# Side-chain edits to a minibinder against a Corynebacterium Panacea domain-containing protein

The binder covers a largely helical surface of its target, a Panacea domain-containing protein from Corynebacterium, where aromatic and aliphatic side chains lie among charged ones. It has 69 residues, with an arginine-rich N-terminal loop followed by two helices. All structures and binding outcomes described here are computed predictions, not measurements.

Target sequence: MKQYSARDIAEWFVAWAEEIEDAELSSLQLQKLLYYAKAHVMRQHHGMSLFSDRMEAWSNGPVIPSLFNELRTFENRPIDSSRFVSPDFDWDNFREVEKDLVEVWDKYGGYCSWVLRNMTREEDPWRKNFTTDSQPIEIPDADLKELLGHVGNKVFR

Starting binder: RRRRRRRRRETRLELLRRQLLFVPEELEKFEAALDAAEDKDDEDKEEELEEAMEEARETLAELREALRR

Predicted complex (target, then binder):
């Protein structure tokens, strides 16, 4: 299985939104899509880790800090794919996970950032690890594994 | 070369309807929390909740506009 960084997967989502869906994608949406993508791949592939980048529980939901600084340059505007997607981006590098990433996009890519923020704040991986008493705490893979399709059972009754 | 695909109208409308149900339900929770914060004179919590509620109302307006398109 090819090893991906969180940035590799982020690049895929930005390229997919721009080139395939003709859709705008915000930094907050992207962070949440990465959270759901990692959890989904673990669920579908016997606990396989999509990327090893640290994920933390922040006030606006799960965040990958290694991407935060690059993404903050877009502020509240849509991510500029011409700046974010490298010229050597290649769809074939993602063939092993493309089905999983498309499923995540189809399920969550149509939700706005406010909804995704609040959905993630109601899920155990975030709730177990969020605190205001210290620096942000990591959301460990063990907690992500427990995120099972409860969205269909809980959030949209 | 990959082809553009469009999200199907049925799927788009379903996702909009789900969000239109979710946002008011969350707003109701924030309203209850704001009432509790006001009873305690917790001004920092009041400000936090008022900002979140304003964001929710803006989100709801955006979703309603998207439904009309």
């Amino acid at each position: 299985m090819k090893q991906y960084s969180a940035r590799d997967i982020a690049e895929w989502f930005v390229a997919w939104a721009e080139e395939i869906e003709d859709a705008e994608l915000s930094s907050l949406q992207l962070q949440k899509l990465l959270y759901y993508a990692k959890a989904h791949v673990m669920r579908q592939h016997h606990g396989m880790s999509l990327f090893s980048d640290r994920m933390e529980a922040w006030s606006n939901g799960p965040v990958i800090p290694s991407l935060f600084n690059e993404l903050r340059t877009f502020e509240n505007r849509p991510i500029d794919s011409s700046r974010f997607v490298s010229p050597d981006f290649d769809w074939d590098n993602f063939r092993e996970v493309e089905k999983d990433l498309v499923e995540v996009w189809d399920k969550y890519g149509g939700y706005c950032s406010w909804v995704l923020r609040n959905m993630t704040r109601e899920e155990d991986p975030w709730r177990k690890n969020f605190t205001t008493d210290s620096q942000p705490i990591e959301i460990p893979d063990a907690d992500l594994k427990e995120l099972l399709g409860h969205v269909g059972n809980k959030v949209f009754r | 070369r990959r082809r553009r695909r469009r999200r199907r109208r049925e799927t788009r409308l379903e996702l909009l309807r789900r969000q239109l149900l979710f946002v008011p339900e969350e707003l109701e929770k924030f309203e209850a929390a704001l009432d509790a914060a006001e009873d305690k004179d917790d001004e920092d919590k009041e400000e936090e909740l008022e900002e979140a509620m304003e964001e929710a109302r803006e989100t709801l307006a955006e979703l309603r506009e998207a439904l009309r398109r």

Each trial edits the best design so far, called the parent, and is compared with it.

Trial 1. Applied to the parent, Thr59Leu is predicted to disfavor binding strongly. Thr59, in the binder's second helix, rests against target Trp114, whereas the variant has no reliable bound pose. Leucine is longer and branches farther from the backbone, so it may not fit beside the indole ring. The edit is dropped.

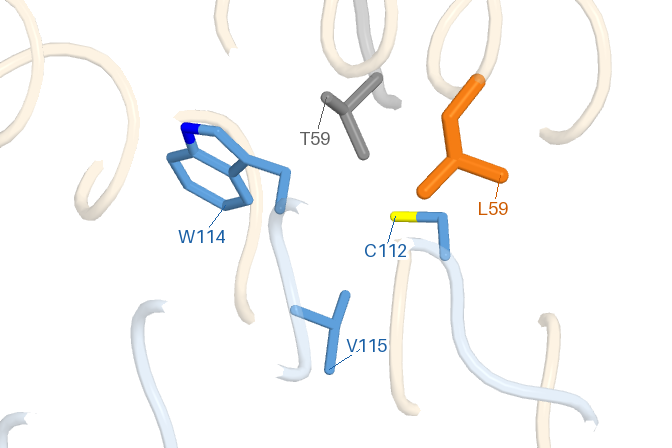
Thr59Leu near target Cys112, Trp114 and Val115, with the old side chain gray, the new one orange and target residues blue. Each close-up shows one of several predicted models, with close polar atoms joined by dashes; only those that persist from model to model count as bonds in the text.

Trial 2. The Phe30Asn variant loses much of its predicted affinity. Phe30, in the binder's first helix, also lies against target Trp114. With asparagine the complex cannot be placed confidently, perhaps because a small polar amide is a poor substitute for a ring against tryptophan. Phe30 stays.

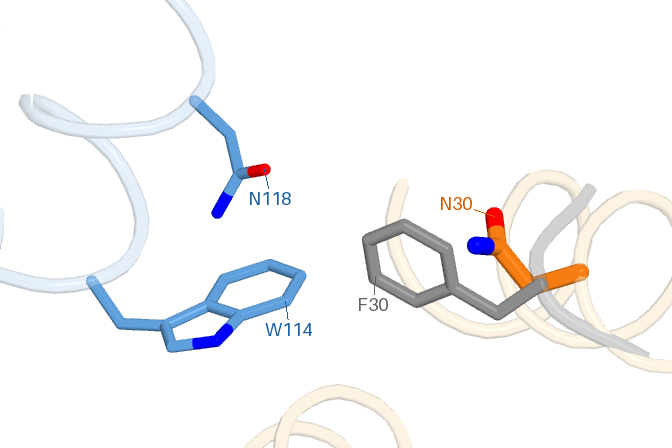
Phe30Asn, overlaid on the parent's pose, with target Trp114 and Asn118.

Trial 3. The Lys29Leu variant's predicted affinity sinks far below the parent's. Lys29, in the first helix, forms a salt bridge with target Glu122. Leucine cannot pair with a carboxylate, which may explain why no dependable pose remains. The lysine is kept.

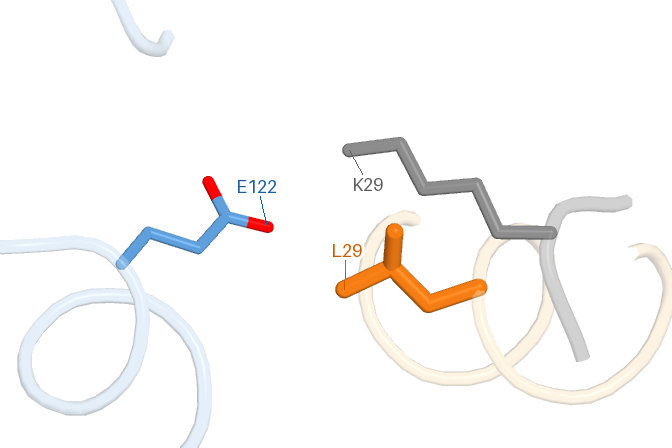
Lys29Leu, overlaid on the parent's pose, with target Glu122.

Trial 4. Applied to the parent, Leu15Ile+Val23Ser+Glu55Gly is predicted to disfavor binding heavily. In the first helix, Leu15 meets target Gly110 and Tyr111, and Val23 meets target Trp114, which Glu55 only grazes from the second helix. The variant's placement is uncertain. Serine removes nonpolar surface and glycine can loosen a helix, but no single edit can be blamed, and none is kept.

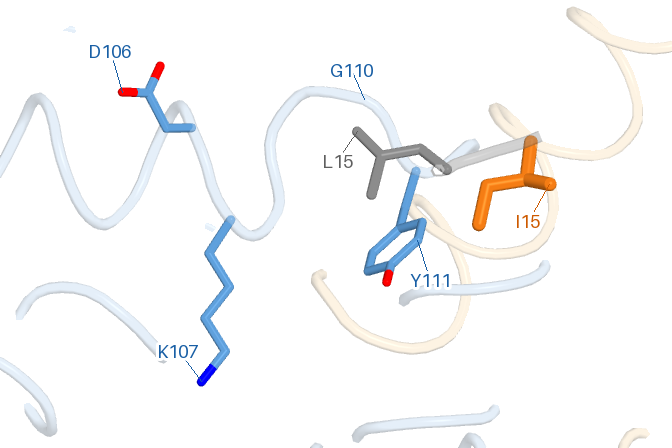
Leu15Ile, overlaid on the parent's pose, with target Asp106, Lys107, Gly110 and Tyr111.

Trial 5. The Arg18Ala+Phe22Trp+Ala56Glu variant suffers a large loss of predicted affinity. In the parent, Arg18 touches target Phe156, Phe22 nestles among target Val115, Asn118, Met119, Val155 and Phe156, and Ala56 faces target Trp114. No credible pose emerges. A shortened side chain, an oversized ring or a charge against tryptophan could each contribute, and the set is discarded.

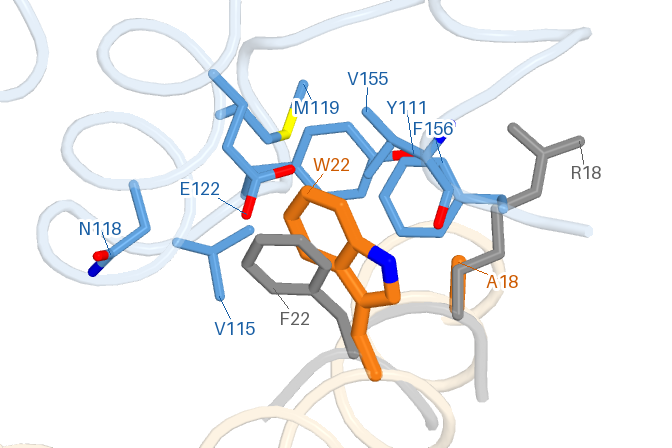
Phe22Trp and Arg18Ala, overlaid on the parent's pose, near target Tyr111, Val115, Met119 and Phe156.

Trial 6. The Arg3Asn+Thr59Val variant's predicted affinity rises above the parent's. In the loop, Arg3 only brushes target Ile20, and Asn3 makes no lasting contact. Val59 keeps the contact with target Trp114. Unlike leucine, valine preserves threonine's shape while replacing its hydroxyl with a methyl, which plausibly suits the ring. The pose also shifts: binder Arg4 gains salt bridges with target Glu21 and Asp106, while binder Arg2 leaves target Ile20, Trp91 and Glu98. The edits cannot be credited separately, and both pass into the new parent.

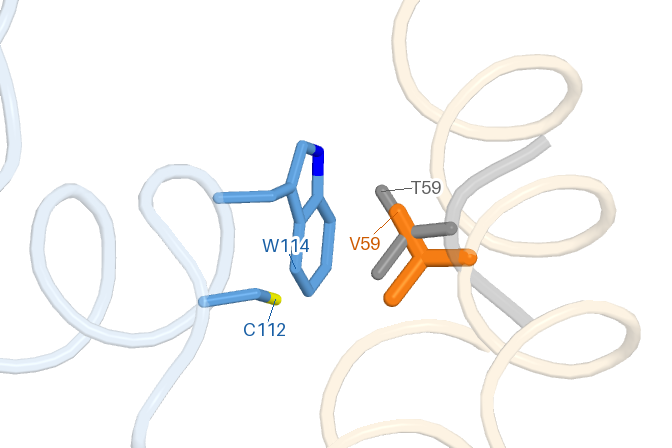
Thr59Val with target Cys112 and Trp114.

Trial 7. Applied to the parent, Arg18Pro is expected to disfavor binding sharply. Arg18 now leans on target Tyr111, and the variant has no trustworthy pose. Proline lacks both that reach and a backbone amide hydrogen, so it may distort the first helix as well as lose the contact. Arg18 remains.

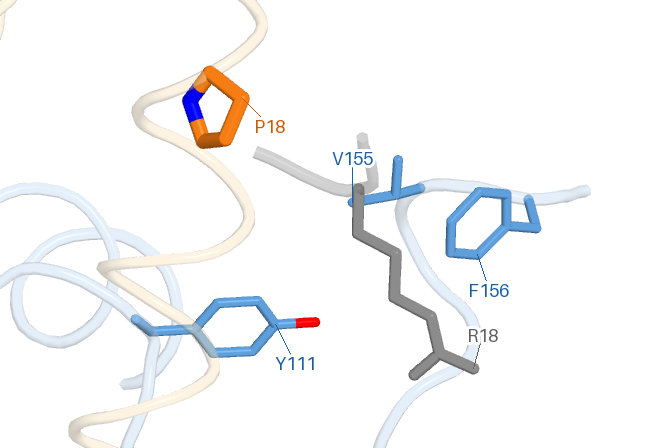
Arg18Pro, overlaid on the parent's pose, with target Tyr111, Val155 and Phe156.

Trial 8. The Glu26Met variant gains predicted affinity. Glu26, in the first helix, touches target Trp114 but brings its negative charge close to target Glu122. Met26 keeps the tryptophan contact and also settles against target Asn118 and Glu122, so the gain likely reflects relieved repulsion and fuller packing. Elsewhere, binder Phe22 picks up target Phe156 and binder Glu55 picks up target Trp114. This variant becomes the parent.

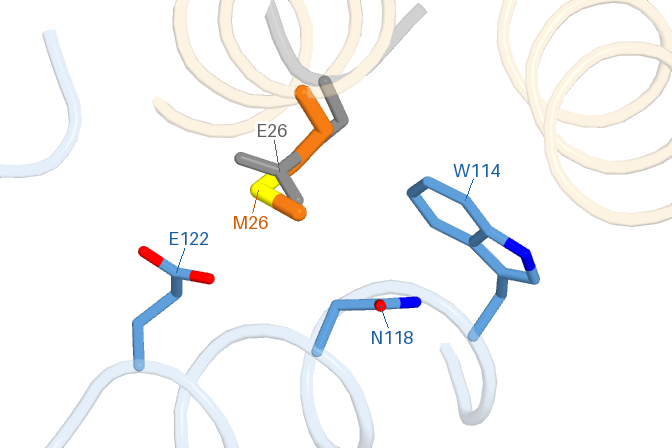
Glu26Met with target Trp114, Asn118 and Glu122.

Trial 9. The Phe22Val variant's computed affinity falls far below the parent's. Phe22 fills the space among target Val115, Asn118, Met119 and Phe156, whereas Val22 scarcely reaches Val115 and Phe156. The pose shifts, with binder Gln19 losing target Val115 and binder Met26 trading target Glu122 for Phe156. Valine appears too small for this site despite being hydrophobic. Phe22 is retained.

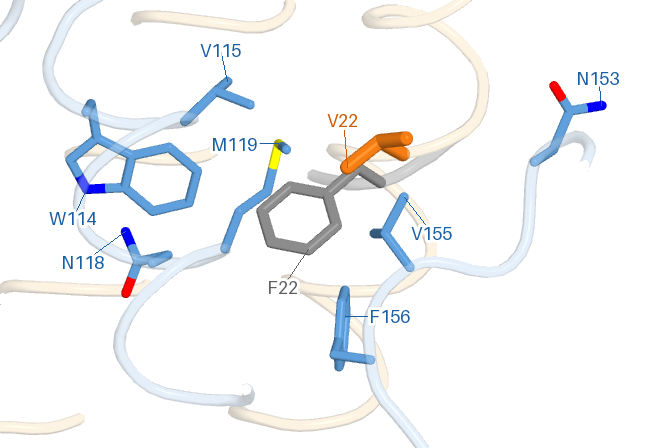
Phe22Val near target Val115, Asn118, Met119 and Phe156.

Trial 10. Applied to the parent, Glu28Arg is predicted to be about binding-neutral. Neither side chain at this first-helix position makes a steady contact with the target, which probably explains why reversing the charge matters so little. The edit is not carried forward.

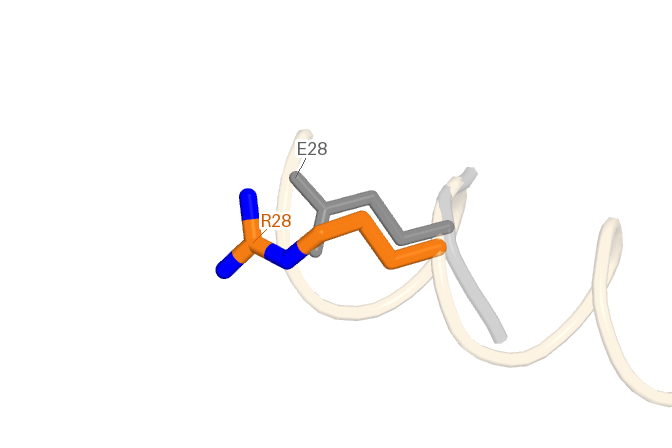
Glu28Arg, with no target residue near enough to be drawn.

Trial 11. The Gln19Phe variant loses a great deal of predicted affinity. Gln19, in the first helix, hydrogen-bonds to the backbone of target Gly110 and Cys112 and lies against target Tyr111 and Val115. The variant finds no convincing pose. A phenyl ring cannot make those bonds and may leave the backbone groups covered but unpaired. Gln19 stays.

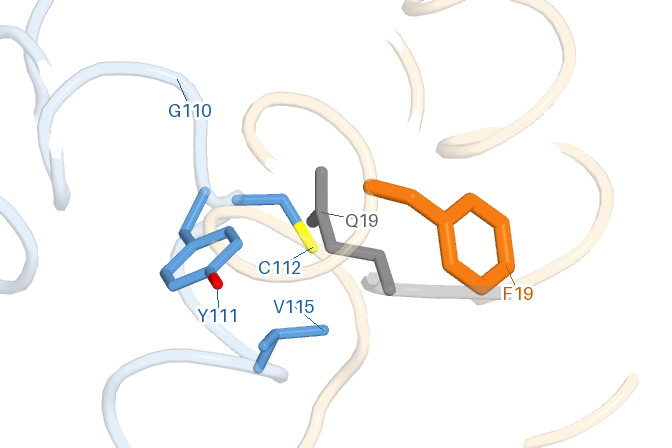
Gln19Phe, overlaid on the parent's pose, with target Gly110, Tyr111, Cys112 and Val115.

Trial 12. The Leu15Asn variant's predicted affinity stays roughly level with the parent's. Leu15 contacts target Lys107, Gly110 and Tyr111. Asn15 keeps the latter two and adds a hydrogen bond to the backbone of target Asp106, which may offset the lost nonpolar contact. The parent keeps its leucine.

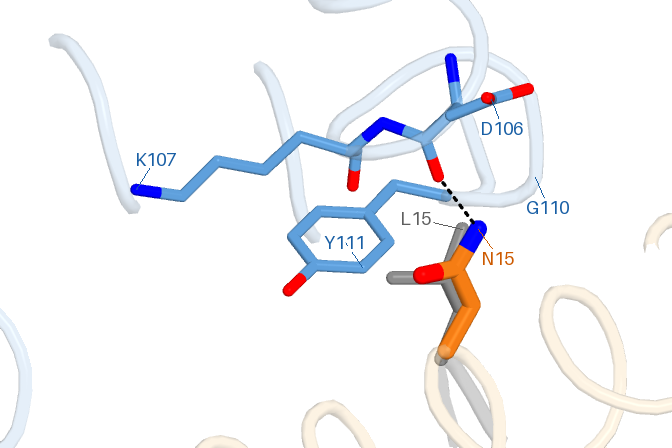
Leu15Asn with target Asp106, Lys107, Gly110 and Tyr111.

Trial 13. Applied to the parent, Phe22Met+Lys29Tyr is predicted to disfavor binding severely. The pair removes the ring beside target Val115 and Met119 and the charge paired with target Glu122, and the bound pose becomes unreliable. Both positions have proved sensitive alone, so either edit could be responsible. Neither is adopted.

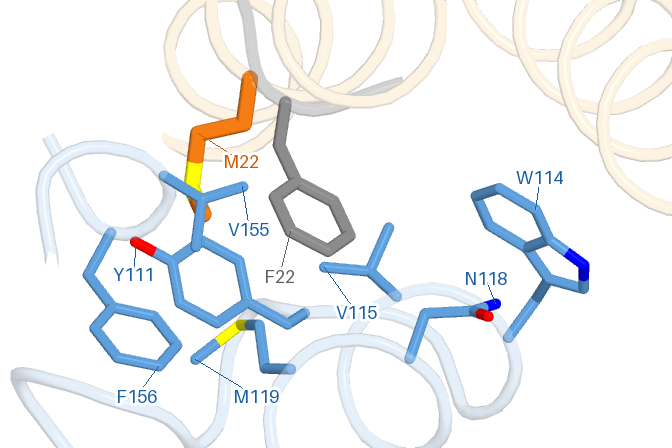
Phe22Met near target Val115, Asn118, Met119 and Phe156.

Trial 14. The Arg2Phe+Arg7Met+Glu25Phe variant gains affinity in the prediction. Arg2 and Arg7 have no stable contacts in the parent, and Glu25 only skims target Phe156 and Arg157. In the loop, Phe2 now lies against target Arg95 and Glu98, while Met7 meets target Trp105 and Asp106 and hydrogen-bonds through its backbone to target Glu21. In the first helix, Phe25 covers target Val155.

As the pose shifts, binder Arg4 exchanges its salt bridge with target Glu21 for one with Glu98 and reaches target Ile20 and Trp91, while binder Glu55 leaves target Trp114. Added nonpolar packing plausibly helps, though no edit is tested alone. All three enter the new parent.

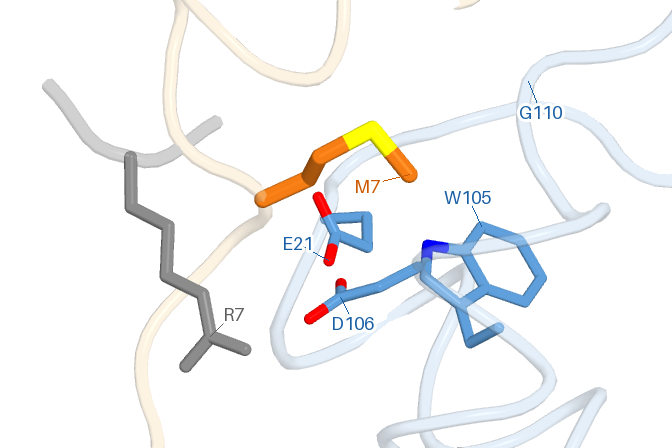
Arg7Met, with the old binder overlaid on the new pose, near target Glu21, Trp105 and Asp106.

Trial 15. The Phe22Asp variant's modelled affinity drops far below the parent's. Phe22 here sits among target Val115, Asn118, Met119 and Val151, and aspartate yields no well-defined complex. Like valine, it is probably too short, and it also brings a charge into mostly nonpolar surroundings. The edit is set aside.

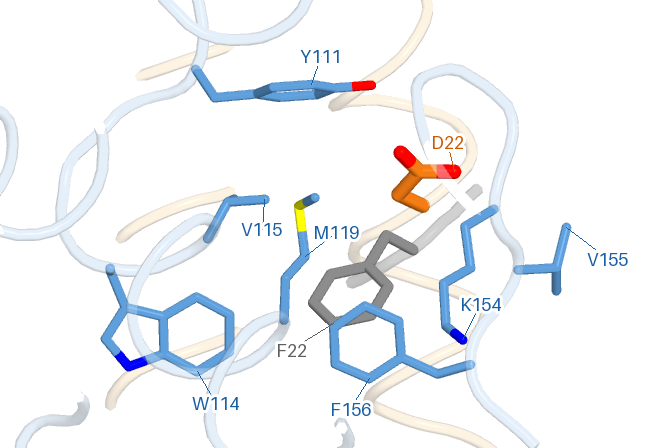
Phe22Asp near target Val115, Met119, Val155 and Phe156.

Trial 16. Applied to the parent, Arg17Ile is expected to leave binding about unchanged. Neither arginine nor isoleucine engages the target steadily from this first-helix position, so the added hydrophobic surface apparently finds no partner. Arg17 is kept.

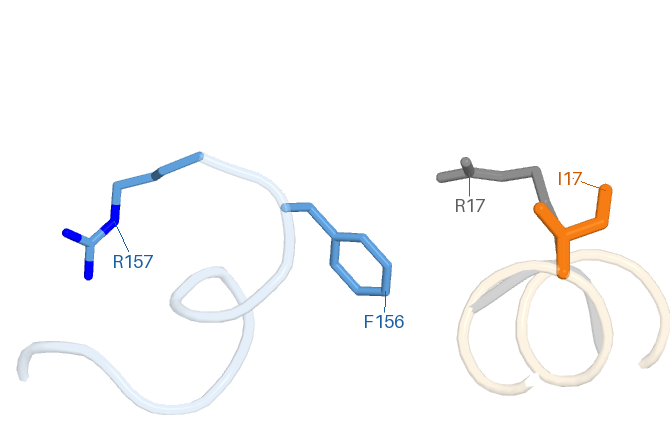
Arg17Ile with target Phe156 and Arg157.

Trial 17. The Gln19Arg variant loses predicted affinity by a wide margin. Gln19 still bonds to the backbone of target Gly110 and Cys112, whereas the variant cannot be positioned with confidence. Arginine can donate hydrogen bonds but is longer and charged. Together with the phenylalanine result, this suggests a site matched to glutamine's size and neutral amide. Gln19 is retained.

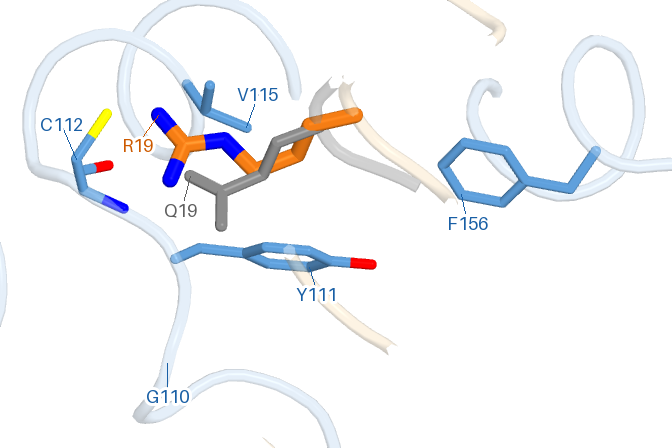
Gln19Arg, overlaid on the parent's pose, near target Gly110, Tyr111, Cys112 and Val115.

The best design overall comes from trial 14 and carries Arg2Phe+Arg3Asn+Arg7Met+Glu25Phe+Glu26Met+Thr59Val. It is predicted to bind far better than the starting binder, with a confidently modelled interface.

Final binder: RFNRRRMRRETRLELLRRQLLFVPFMLEKFEAALDAAEDKDDEDKEEELEEAMEEAREVLAELREALRR

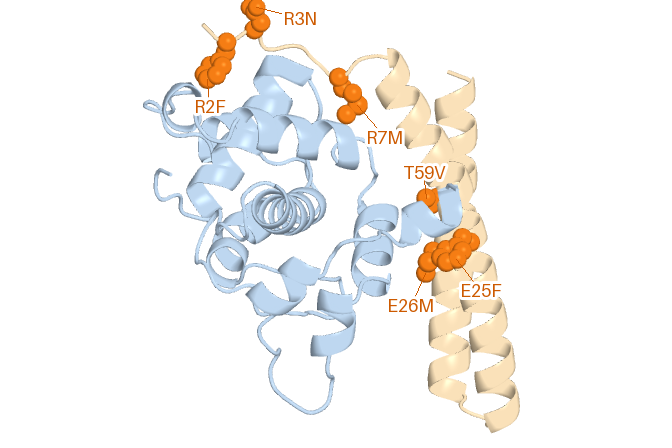
The final complex, with the target pale blue, the binder pale orange and side chains that differ from the start as orange spheres.

The predictions favor a binder that surrounds target Trp114 with well-fitted nonpolar side chains, here Val23, Met26, Phe30, Ala56 and Val59. Binder position 30 prefers its ring to a small amide, and position 59 accepts compact threonine or valine but not leucine. Position 22 favors phenylalanine against target Val115, Asn118 and Met119, with valine and aspartate both faring far worse.

On the polar side, the predictions favor Gln19 for bonding to the backbone of target Gly110 and Cys112, and disfavor bulkier replacements. Near target Glu122, they favor a positive charge at binder position 29 and uncharged methionine over glutamate at 26. Proline at 18 is best avoided. Phe2, Met7 and Phe25 extend the interface, although their predicted benefit is established only as a group. Position 15 accommodates leucine or asparagine, and the changes tried at 17 and 28, which lack steady target contacts, make little predicted difference.